A nanobody against an S4 domain protein

A glutamate sits in a loop just past a helix of the target, and all three CDRs of the starting nanobody reach toward it. The target is an RNA-binding S4 domain-containing protein from the Terrabacteria group. Every complex described here is a model, and every binding outcome is a prediction from those models, with nothing measured.

Target sequence: MTVPIRDESIRLGQFLKLANMIDSGAEAKMVIADGEVTVNGEVELRRGRQLRVGDIVTVGGVSVTVATE

Starting nanobody: EVQLVESGGGVVQPGGSLRLSCAASGFNISDHSMYWYRQAAGIERELIASILLRGFTIYVDSVKGRFTISRDNSENTMYLQMNSLRAEDTGLYYCASRDPKLGRRPGVVAYWGQGTLVTVSS

Numbering runs sequentially along each chain and follows no antibody scheme. The glutamate is target E36, which takes hydrogen bonds from binder S33 and the backbone of L53, and forms a salt bridge with binder R98. Along the target helix, CDR2 lays L52 and F56 against V31 and pairs R54 with D34. Binder Y35, L47, S50 and I58 cover the target's turn from V59 to V62. Each round alters the best design so far, which I call the reference.

Computationally, the binder carrying I58L/L102T/P106E binds better than the starting design. In CDR3, P106 simply rests on target T38, whereas E106 hydrogen bonds to it, lies against target G41 and T58, and pairs its backbone with that of G41. Binder L58 keeps the isoleucine's contacts with target V59 and V62, position 102 has no lasting contact either way, and binder L53 settles against target E36. The glutamate looks the likeliest contributor, though this round cannot separate the changes. All three go into the new reference.

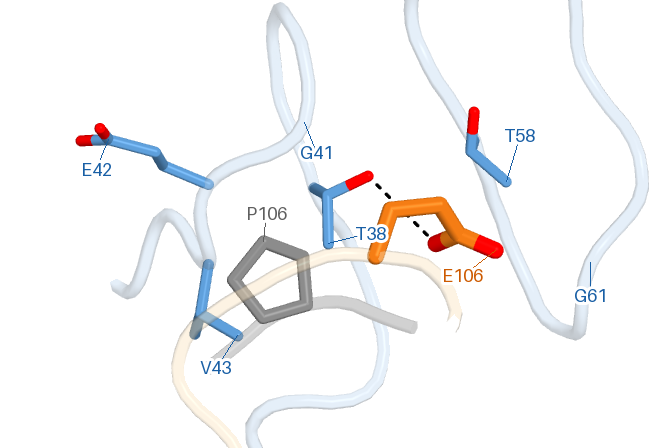
P106E beside target T38, G41 and T58, with the old side chain gray, the new one orange and target residues blue. The close-ups each come from a single predicted structure, whose polar contacts are dashed; some don't hold up in repeat predictions, and the text doesn't count them.

Y35P yields a binder predicted to grip the target less firmly than the reference. The CDR1 tyrosine lies against target G60, where the lack of a side chain lets a ring approach the backbone. Proline loses that contact and, having no amide hydrogen, may also disturb its own strand. Y35 stays.

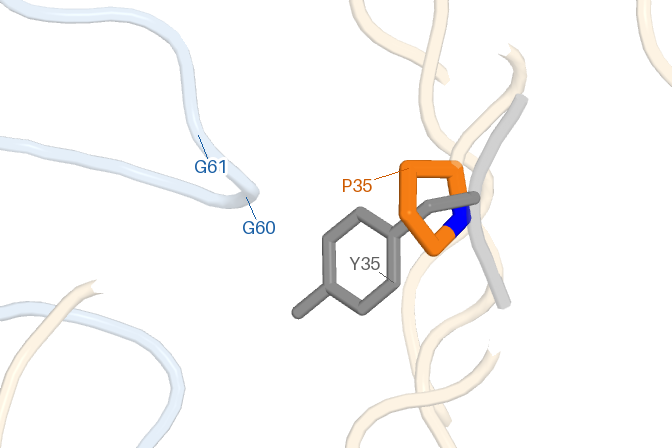
Y35P with target G60 and G61.

What L52K/R54K does to predicted binding is weaken it greatly. In the reference, L52 of CDR2 nestles against target V31 and E36, while R54 leans on target M30 and forms a salt bridge with D34. The variant cannot be placed reliably on the target, so there are no new contacts to read. Since lysine keeps the charge at 54, I suspect the greater cost is putting a charge in the leucine's hydrophobic seat.

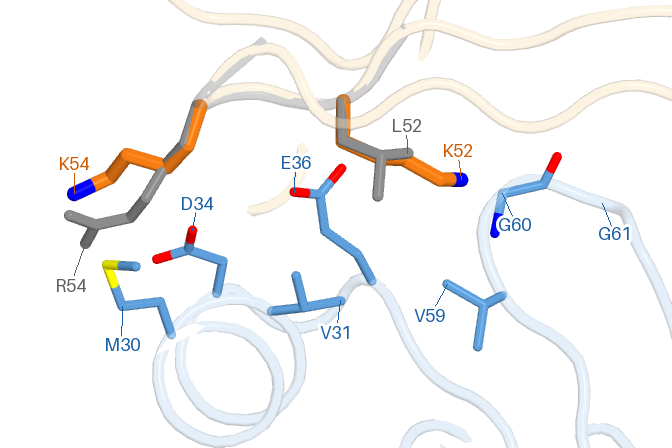
L52K/R54K laid onto the reference pose, with target M30, V31, D34 and E36.

The R105Q/E106H variant comes next, and its computed binding is weaker than that of the reference. In CDR3, R105 only grazes target G41 and V43, and Q105 holds on to nothing. H106 still meets target G41 but gives up the backbone pairing, the hydrogen bond to T38 and the contact with T58. Binder L53 and L58 also ease away from target E36 and V62, respectively. The losses point toward position 106, although the glutamine may share the blame.

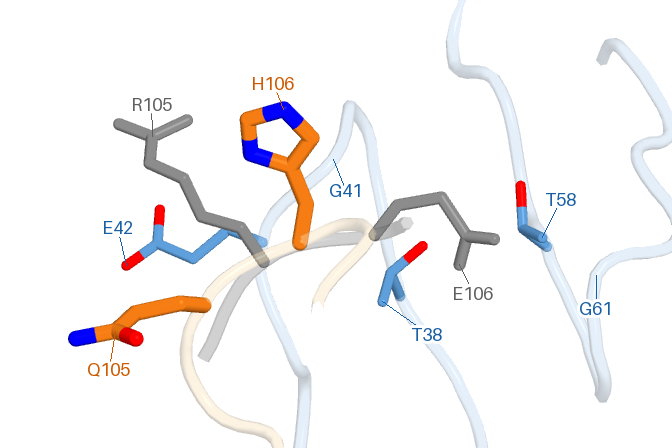
R105Q/E106H near target T38, G41 and T58.

Incorporating R98M/P100Y is expected to reduce affinity. Binder R98 donates a hydrogen bond to the backbone of target G35, which a methionine side chain cannot do. P100 fits against target G35 and E36, while the larger tyrosine merely brushes them. Further along CDR3, R104 now rests on target V43 but loses its backbone pairing with it, and E106 loses its own with target G41. This suggests that the whole loop shifts, and neither change is kept.

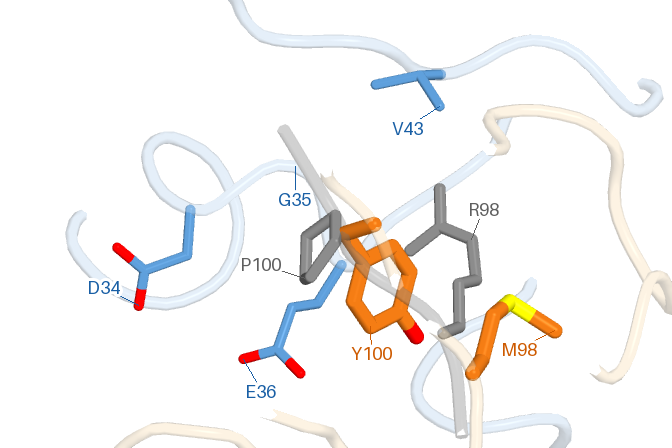
R98M/P100Y with target G35, E36 and V43.

In the models, the binder carrying S50G/L53Y/R54K compares very unfavorably with the reference, and no dependable arrangement of the complex emerges. All three original CDR2 residues engage the target: S50 hydrogen bonds to the backbone of G60, L53 lies over D34 and E36, and R54 pairs with D34. Glycine removes the hydroxyl, tyrosine adds bulk and lysine alters the geometry of the charge, so any of them could be responsible.

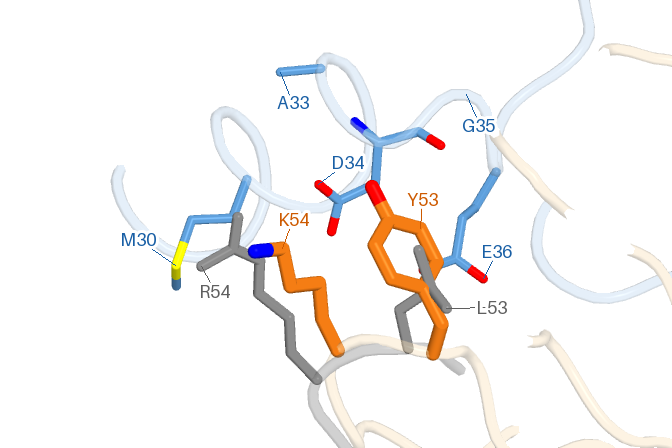
L53Y/R54K superposed on the reference pose, with target M30, D34 and E36.

L58M/R98F gives a binder whose modeled grip is looser than that of the reference. L58 spans target V59 and V62, but methionine reaches only V62, and framework L47 loses its own hold on that valine. F98 skims target G35 and cannot replace the arginine's hydrogen bond. As with R98M, losing that bond is a plausible cost, though again it comes with a second change.

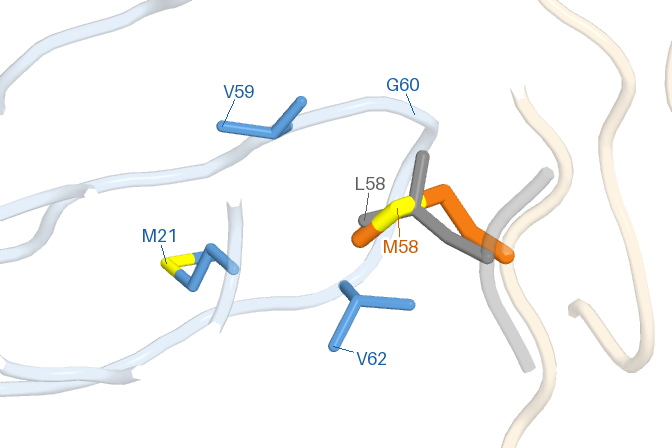
L58M among target M21, V59, G60 and V62.

The predicted effect of L52R/F56K/E106R is to weaken binding severely. The reference sets L52 against target V31 and E36, F56 across target E27, M30 and V31, and E106 on target T38 and G41. The variant has no trustworthy placement. Positive charges might seem to suit such an acidic surface, but I infer that they cannot repay the loss of hydrophobic cover on the helix and of the glutamate's fit.

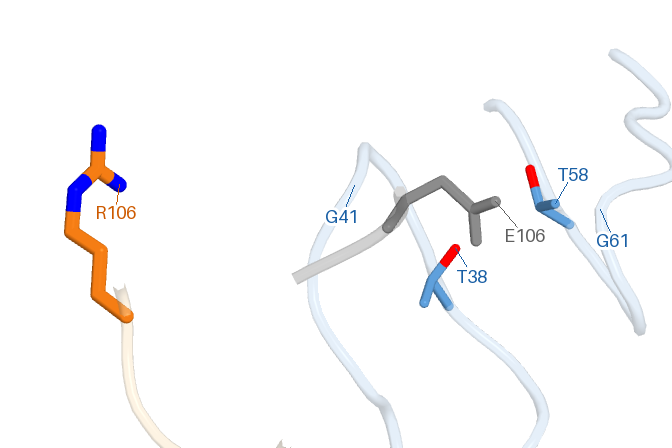
E106R laid onto the reference pose, beside target T38, G41 and T58.

For the S33Y/Y59F variant, computed binding is far weaker than that of the reference. S33 in CDR1 hydrogen bonds to target E36, while Y59 in CDR2 hardly reaches target V62. The modeled complex is too uncertain to show what the replacements do. My guess is that tyrosine is too long to put its hydroxyl where serine does, and crowds the interface instead.

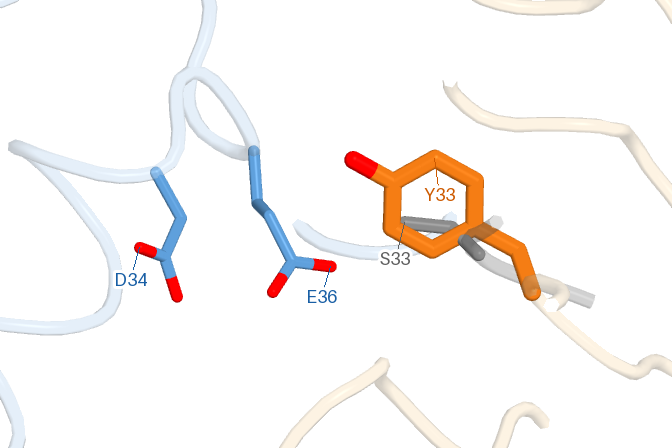
S33Y with target D34 and E36.

Introducing S50I is predicted to cut affinity sharply. The serine sits close against target G60 and hydrogen bonds to its backbone, and this single change leaves the nanobody without a convincing position on the target. Isoleucine has no hydroxyl and branches right beside the main chain, so it probably both removes the bond and pushes the target's turn away.

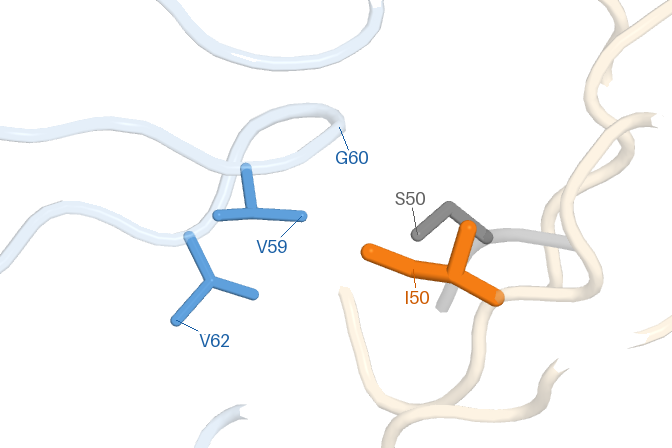
S50I beside target V59, G60 and V62.

By computation, the binder carrying L58I binds comparably to the reference. This restores the starting residue, and both isomers cover target V59 and V62. The first round's gain therefore probably comes from L102T or P106E, with the contacts favoring the latter. The reference keeps L58.

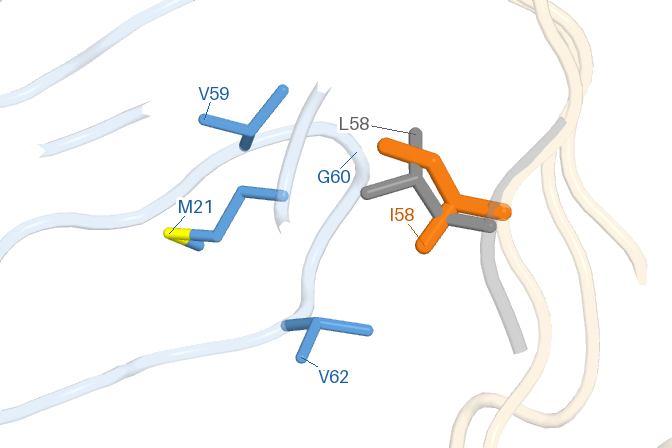
L58I with target M21, V59 and V62.

G103A yields a binder predicted to hold the target much more firmly than the reference does. Glycine and alanine alike make only glancing contact with target V43, so the contacts do not explain the gain. Alanine allows fewer backbone conformations and may steady CDR3 in its bound shape, but that is an inference. A103 is carried forward.

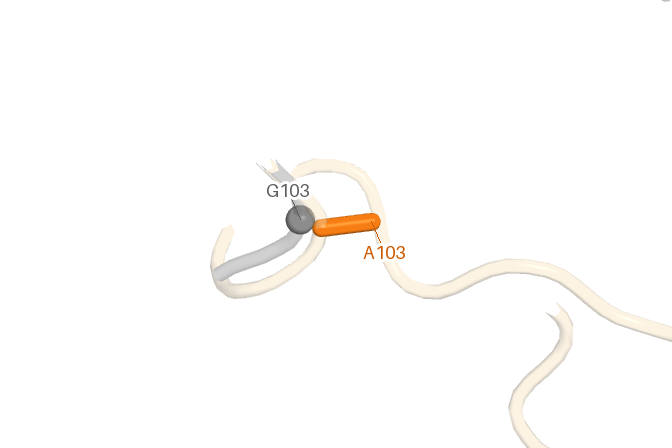
G103A, with no target residue near enough to be drawn.

What N28T/V109F does to modeled binding is strengthen it. Neither position 28 in CDR1 nor 109 in CDR3 stays in touch with the target, before or after. The visible difference is that binder R98 recovers the hydrogen bond to the target G35 backbone seen in earlier designs. An indirect effect on the loops is possible, from either change or both, and the pair joins the reference.

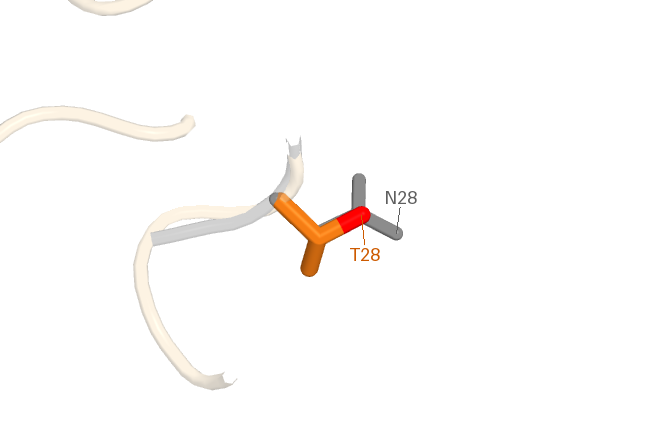
N28T, with no target residue close enough to appear.

With the L52R variant, predicted binding falls far below that of the reference. The arginine forms a salt bridge with target E27 and lies against E36 and V59, but it abandons the leucine's contact with V31. Here position 52 is tested alone, and a new ion pair evidently does not compensate. The likely cost is forcing a long, charged side chain into a snug, largely nonpolar spot, which also fits the earlier rounds with lysine and arginine there.

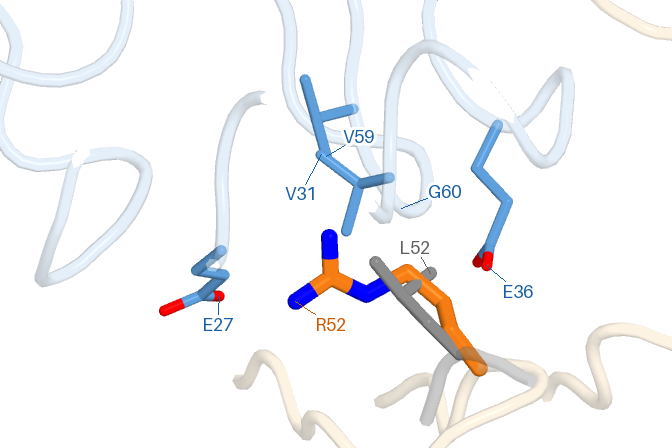
L52R among target E27, V31, E36 and V59.

Incorporating S50M/L58D/A103V is expected to lower affinity a great deal, and the model offers no reliable complex to inspect. Methionine cannot keep the serine's hydrogen bond to target G60, and aspartate would bring a charge to target V59 and V62, where leucine sits comfortably. Either could account for the result, so we learn little about valine at 103, where alanine only skirts target V43.

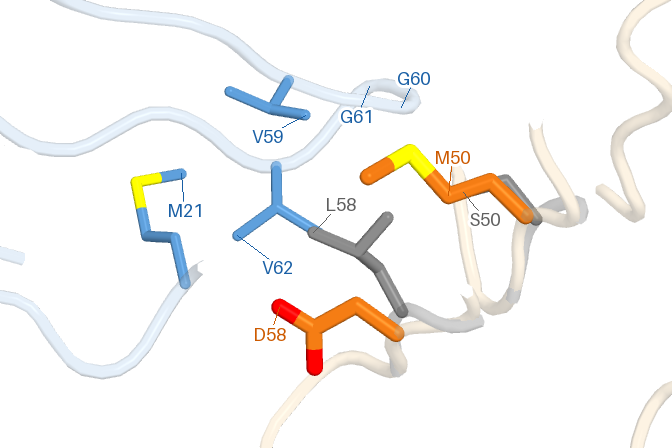
S50M/L58D superposed on the reference pose, with target V59, G60 and V62.

Computationally, the binder carrying S33M/L52F/F56Y binds much less well than the reference. M33 touches target E36 without the serine's hydrogen bond. F52 keeps target V31 and E36 and extends to V59 and G60, but Y56 retains only target E27, letting go of M30 and V31. At target G35, binder P100 gains contact while R98 loses its hydrogen bond. Perhaps the larger ring at 52 displaces its neighbor from the helix, though the changes cannot be judged separately. None is kept.

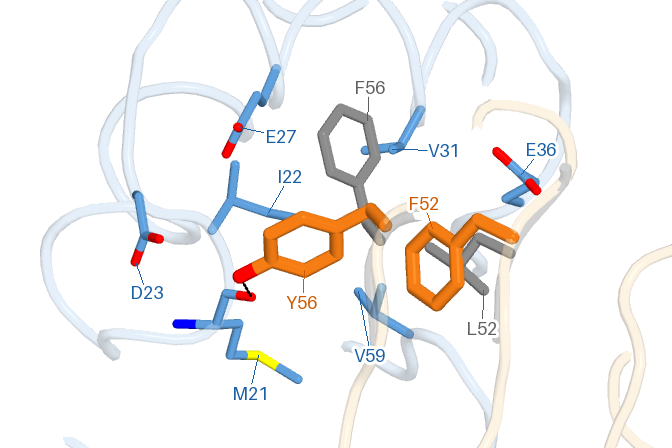
L52F/F56Y with target E27, V31, E36 and V59.

The best design overall carries N28T/I58L/L102T/G103A/P106E/V109F. It is predicted to bind far better than the starting nanobody, and its interface is modeled with confidence.

Final nanobody: EVQLVESGGGVVQPGGSLRLSCAASGFTISDHSMYWYRQAAGIERELIASILLRGFTLYVDSVKGRFTISRDNSENTMYLQMNSLRAEDTGLYYCASRDPKTARREGVFAYWGQGTLVTVSS

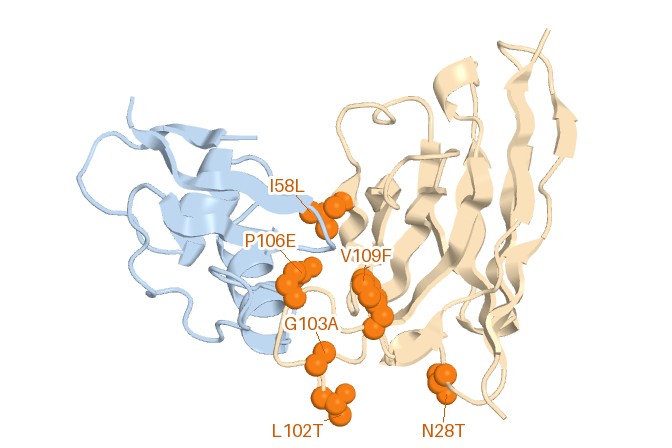
The whole final complex, with the target pale blue, the binder pale orange and the side chains that differ from the start as orange spheres.

The predictions favor a binder that covers the target helix with hydrophobic side chains, leucine at 52 and phenylalanine at 56, while L53 and R54 attend to target D34. They favor small hydrogen bond donors where the chains come close, S33 for target E36 and S50 for the backbone of target G60. Around that turn, the best design keeps Y35, L47 and a branched aliphatic residue at 58, where leucine and isoleucine serve about equally. In CDR3, the preferred set is R98 for the target G35 backbone, E106 for target T38 and G41, backbone pairing from R104 to target V43, and alanine over glycine at 103. T28, T102 and F109 come with improved designs but have no direct role at the interface.

The changes to avoid are charge at 52, bulk at 50 and proline at 35, each supported by a single substitution. Combined changes also argue, less directly, against large residues at 33, charge at 56 or 58, and replacing R98 or E106. An extra salt bridge or a broader contact brings no predicted benefit in these rounds when the binder also loses its hydrophobic fit against the target helix.